Interviewer: The target is bacterial ribonuclease VapC: MKGIFVDTAGWACLFVKTEPYHRYAAALFREQRDRGVRFVTTNYVLLELVALFMSPLKLPRAKLIDYIEAIKRAPYVDVVHVDEGLDAAGWALLKSRTDKDWSLVDAVSFVVMQERGIKEALTTDHHFEQAGFIRLLK

The starting nanobody, numbered sequentially along its chain, is: QLQLVESGGGLVQAGGSMRLSCAASGSITNYVMGWHRQAPGKQRELVAAIYRAFTIYDDSVKGRFTISRDNTKNTVYLQMNSLKVEDTAVYYCARLGSGGTNEGYYWGQGTQVTVSS

Predicted starting complex, target first:
Amino acid sequence: MKGIFVDTAGWACLFVKTEPYHRYAAALFREQRDRGVRFVTTNYVLLELVALFMSPLKLPRAKLIDYIEAIKRAPYVDVVHVDEGLDAAGWALLKSRTDKDWSLVDAVSFVVMQERGIKEALTTDHHFEQAGFIRLLK
Amino acid sequence: QLQLVESGGGLVQAGGSMRLSCAASGSITNYVMGWHRQAPGKQRELVAAIYRAFTIYDDSVKGRFTISRDNTKNTVYLQMNSLKVEDTAVYYCARLGSGGTNEGYYWGQGTQVTVSS
């Protein structure tokens, strides 16, 4: 089954109307959802997104909560909960690529994408291209 | 406690092939399993790791070594092709943890691989 990974930047583009890619990201997301595509993210991405919403975006607390809960409840979104094994795999990847400035959140995302055969990411982050994936928000 | 037993090491000529096996006393299905090696006077270094279908290889072995696993046998393999003298080392099977030290790892006893010219 074809899927699209959504990282922190991708969620921000979807929810924050002033993001340069907002309209493109929203249209793409809607089109792919209507075609039955599964969107995949992780609870590490959601943790990072909460931090981003707090600062620098400074969203009102109630709006921040509503957005995160909307992701968690969406029937077309799979939130991968990182267990010890997946965390260890992300950490091992991070340690193996000291030449890259990937975060642990990035590394775990790459492991999930490879495990699920997901090639495309809804993101502006060039790190996904460095890892051999297709960046959709460019 | 998880026990890991390596086998398959020995003497091999440069350019040759060898397959290492690591039998685990318990399930390895949802864990990161890896092969490390330690040459005389050097630090133990990661050679390859596997988590489900996800694999990592040290640059020095890419294209020559293949890590694989059989979860029904709780066994991890390292297929080593095009062996070089610099591959000579004791090879250790491990279950890797997420910690910053080896204290969260389970280690086998090691198996010697010697590559002669």

Designer: All structures and binding effects here are model predictions, so experiments might show something different.

Interviewer: The first step is Y105F in the binder's CDR3, where tyrosine grazes target K95. Does it raise predicted binding?

Designer: It doesn't; it lowers it. The variant has no reliably placed complex. The missing hydroxyl may matter near the lysine, though so faint a contact is thin evidence.

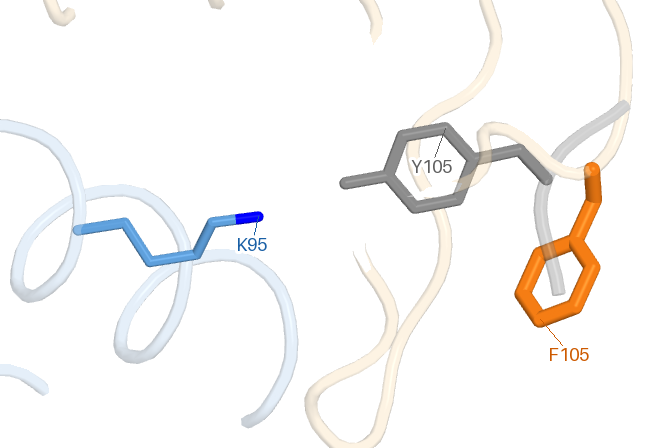
Y105F beside target K95, with the old side chain gray, the new one orange and target residues blue. These views use one predicted model apiece and draw its polar contacts as dashes; the text goes by what most predictions agree on, which may be fewer bonds.

Interviewer: Binder G97 just brushes target A88. Does G97M outperform the parent, our best design so far, in modelled binding?

Designer: No, it underperforms, and its placement is uncertain. Methionine may need too much room, or the loop may depend on glycine's flexibility.

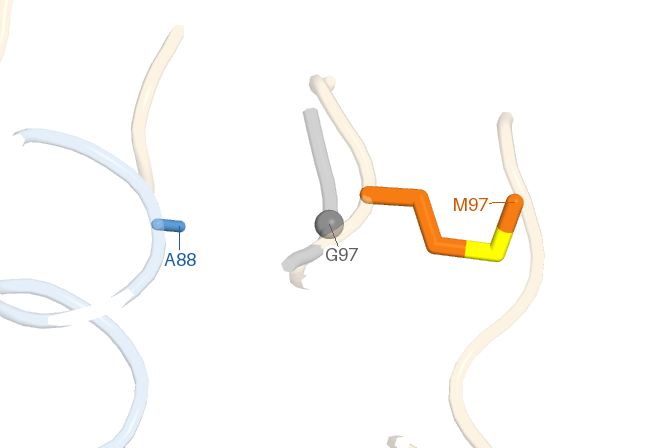
G97M with target A88.

Interviewer: Next door, binder L96 also grazes target A88. Does L96M improve predicted binding?

Designer: Yes, and it becomes the parent. Methionine lightly touches target A88 and A92. Its flexible, unbranched chain may settle better against these small helix residues, although such light contacts explain little.

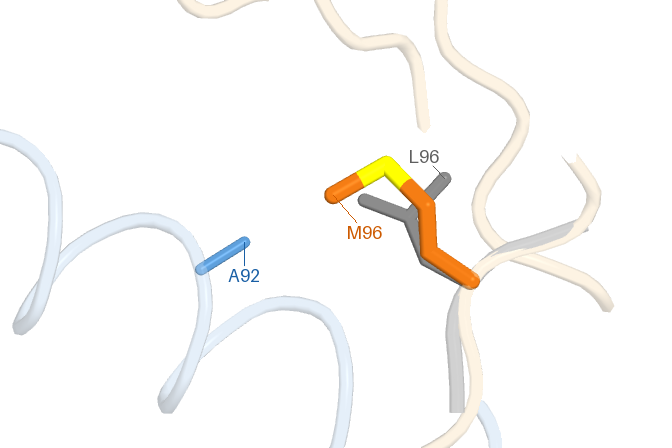
L96M with target A92.

Interviewer: In CDR2, A53 makes a backbone hydrogen bond to target E115. Is A53K expected to increase affinity?

Designer: No; essentially no change is expected, so alanine stays. Lysine keeps the backbone bond but forms no salt bridge, which may be why its charge adds nothing.

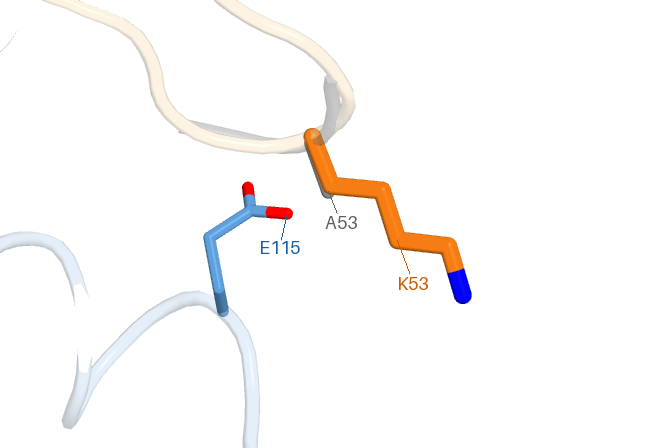
A53K with target E115.

Interviewer: Binder R52 rests against target E115. Tell me whether R52Y raises computed binding.

Designer: It doesn't; it lowers it sharply, leaving no dependable binding arrangement. A flexible, positive side chain probably suits that glutamate better than a neutral ring.

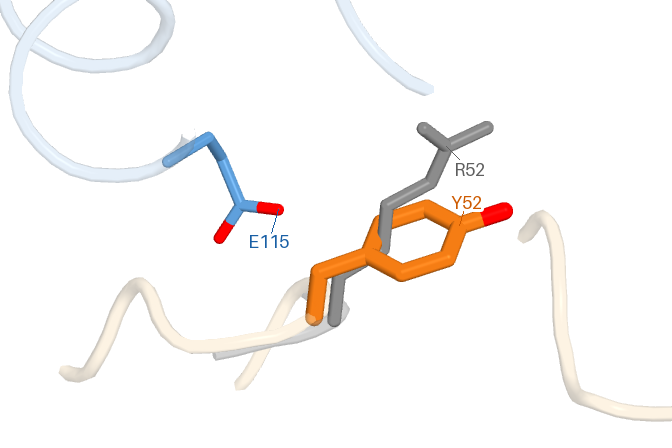
R52Y laid onto the parent's pose, with target E115.

Interviewer: In CDR3, S98 sits against target D87 and A88. Is S98I predicted to outperform the parent?

Designer: No, it underperforms badly, with no trustworthy placement. Isoleucine may crowd the helix, and it has no hydroxyl to offer the aspartate.

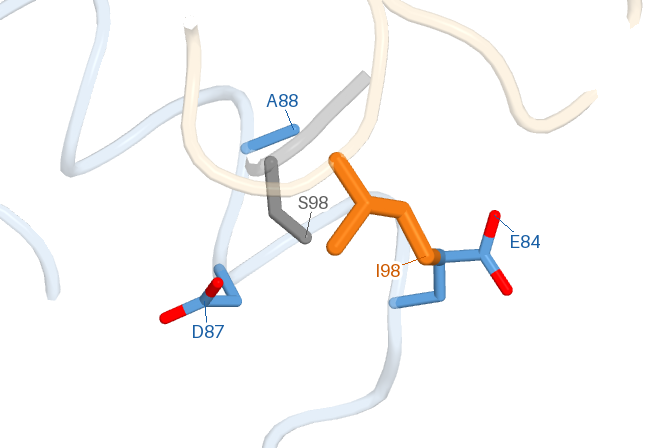
S98I with target E84, D87 and A88.

Interviewer: Binder Y51 lies against target G85, L86, A89 and V111, while serine 98 still meets target D87 and A88. Does Y51F/S98V improve modelled binding?

Designer: No, it makes it much worse, and the complex is uncertain. Both substitutions remove a hydroxyl. The isoleucine result casts suspicion on valine, but their effects can't be separated here.

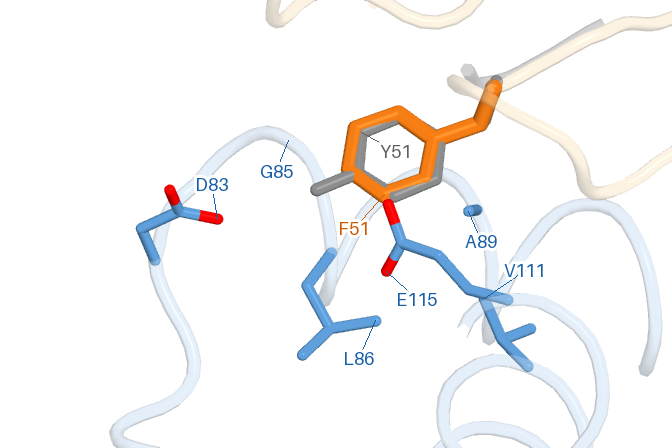
Y51F with target D83, G85, L86, A89, V111 and E115.

Interviewer: Is S98L, replacing that same serine beside target D87 and A88, expected to increase affinity?

Designer: No; a large decrease is expected, again without a reliable pose. Leucine branches farther from the backbone than isoleucine or valine, so the shared problem is more likely greasy bulk replacing a small polar group.

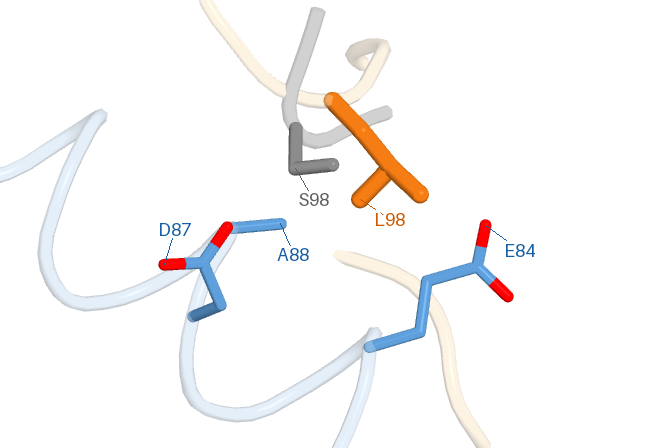
S98L with target E84, D87 and A88.

Interviewer: CDR2's I56 contacts target A92 and L93, while CDR3's G100 has no consistent partner. Does I56L/G100P outperform the parent in predicted binding?

Designer: Yes, by a wide margin, and both substitutions carry forward. Leucine keeps those contacts and reaches target S96, while proline makes no steady contact. Binder R52 gains a salt bridge to target E115. Binder A53 and F54 lose their backbone bonds to that glutamate, with A53 now resting against it. Leucine may fit the helix better and proline may stiffen CDR3, but neither can be credited alone.

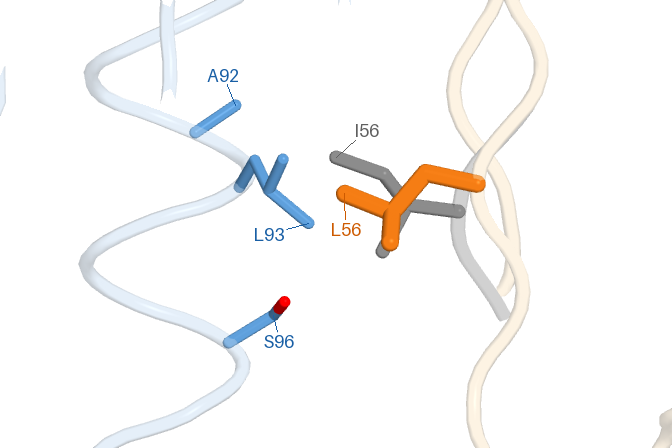
I56L with target A92, L93 and S96.

Interviewer: In this parent, Y105 hydrogen-bonds to target K95. Does Y105D improve predicted binding?

Designer: No, it makes it worse. The aspartate lands near target E84, where like charges probably repel. Binder S98 also trades its hydrogen bond to target D87 for simple packing. A new backbone bond from binder P100 to target K95 apparently doesn't compensate.

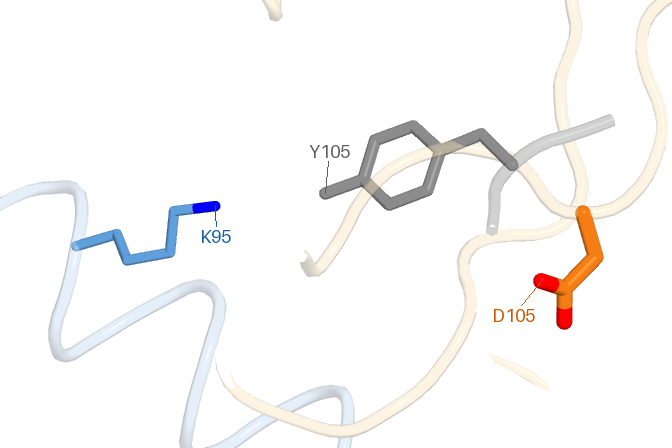
Y105D with target K95.

Interviewer: Binder T101 skims target K95. Is T101E expected to increase affinity?

Designer: No; a decrease is expected. Glutamate finds no lasting partner, although binder S98 picks up contact with target W91. An unpaired negative charge may be unwelcome near this acidic surface, but the contacts give no clear cause.

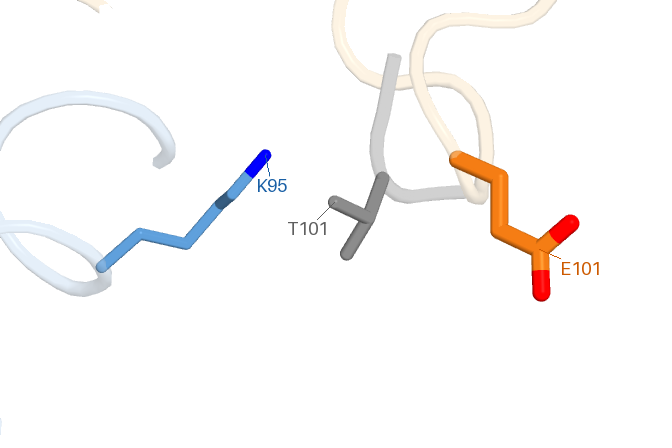
T101E with target K95.

Interviewer: Binder Y51 covers target G85, L86, A89 and V111 and hydrogen-bonds to the L86 backbone. Binder G99 brushes target W91. Does Y51R/G99H raise computed binding?

Designer: It doesn't; it lowers it greatly. Arginine forms salt bridges with target D83 and E115 and still touches G85 and L86, but loses the tyrosine's other contacts. Histidine finds no steady partner. Binder R52 loses its bridge to target E115, while binder F54 gains contact with that glutamate and binder T55 gains a backbone bond to target Q114. The new bridges may be poor compensation for the ring's packing, though replacing glycine could also hurt.

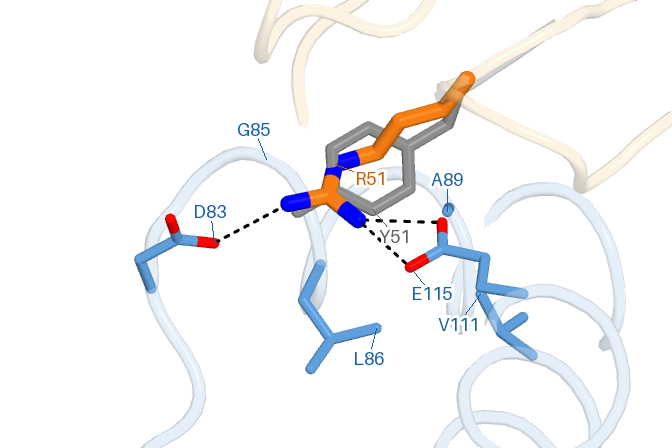
Y51R with target D83, G85, L86, A89, V111 and E115.

Interviewer: In CDR1, V32 sits on target A88 and A89. Is V32A predicted to outperform the parent?

Designer: Yes, it outperforms and becomes the parent. Alanine keeps both contacts. Binder G99 and P100 gain backbone hydrogen bonds to target D87 and K95 respectively, while binder S98 leaves target A88. The smaller side chain may let CDR3 settle more favorably along the helix.

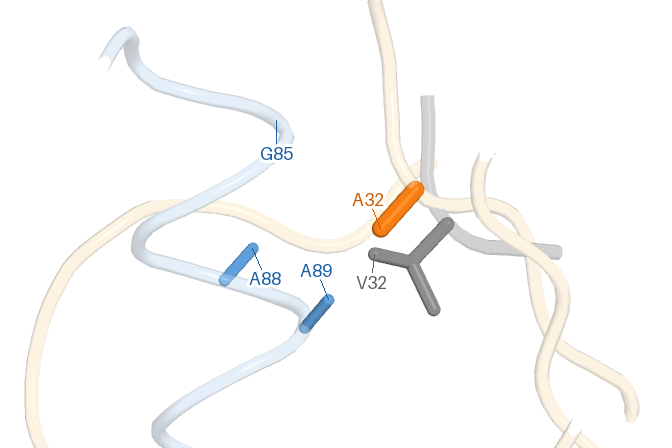
V32A with target G85, A88 and A89.

Interviewer: With that alanine against target A88 and A89, does A32D improve modelled binding?

Designer: No, it makes it far worse, and no convincing complex emerges. Aspartate would probably bury a charge against two alanines, with acidic target residues close by.

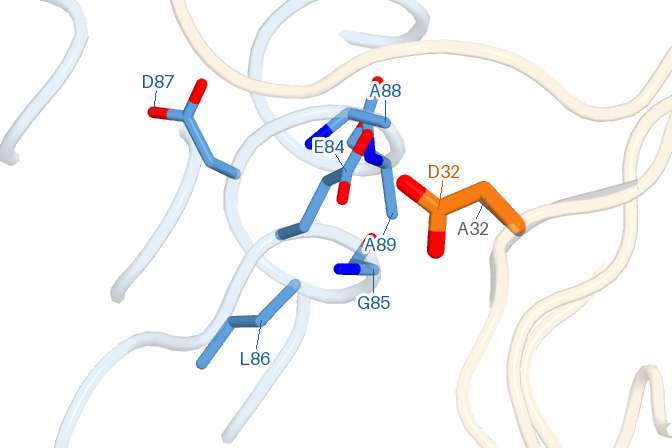
A32D laid onto the parent's pose, with target E84, G85, L86, D87, A88 and A89.

Interviewer: Binder Y105 now only grazes target K95. Is Y105F expected to increase affinity in this parent?

Designer: No; a decrease is expected, as before. Phenylalanine has no stable target contact. Binder G99 and P100 lose their backbone bonds, and contact with target W91 passes from binder P100 to S98. The tyrosine's hydroxyl may therefore help position the loop.

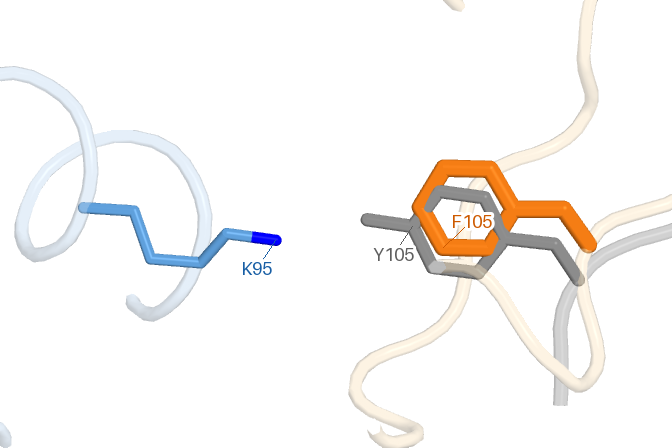
Y105F with target K95.

Interviewer: Which design comes out best overall?

Designer: V32A/I56L/L96M/G100P, which is predicted to bind far better than the start and has a confidently modelled interface. Its sequence is: QLQLVESGGGLVQAGGSMRLSCAASGSITNYAMGWHRQAPGKQRELVAAIYRAFTLYDDSVKGRFTISRDNTKNTVYLQMNSLKVEDTAVYYCARMGSGPTNEGYYWGQGTQVTVSS

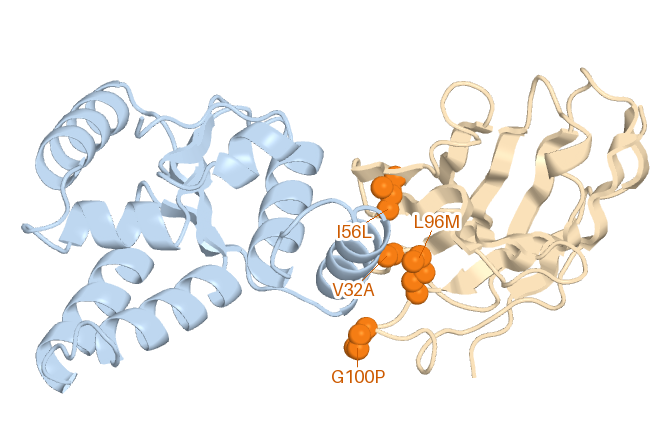
The whole final complex, with the target pale blue, the binder pale orange and side chains that differ from the start as orange spheres.

Interviewer: What does this target want from a binder?

Designer: The predictions favor a close fit along the target helix from E84 to S96, with CDR2 also reaching target V111, Q114 and E115. Binder position 32 does best small and nonpolar, opposite target A88 and A89, while neighboring binder Y31 rests on target E84.

In CDR2, they favor aromatic and hydrophobic packing. Y51 covers target G85, L86 and A89 and hydrogen-bonds to D83. Binder F54 meets target A89, V111 and Q114, binder A53 touches target E115, and binder L56 spans target A92, L93 and S96.

In CDR3, they favor a small polar residue at 98 and a well-placed backbone. Binder S98 and G99 hydrogen-bond to target D87, while binder P100 lies against target W91 and bonds through its backbone to target K95. Binder R52, M96 and Y105 are also preferred to the alternatives tried, though none is a main contact in the final complex.

The predictions disfavor larger hydrophobic residues at binder position 98, methionine at 97, and acidic residues at 32, 101 or 105. Replacing Y51 looks risky too, although that evidence comes only from paired substitutions.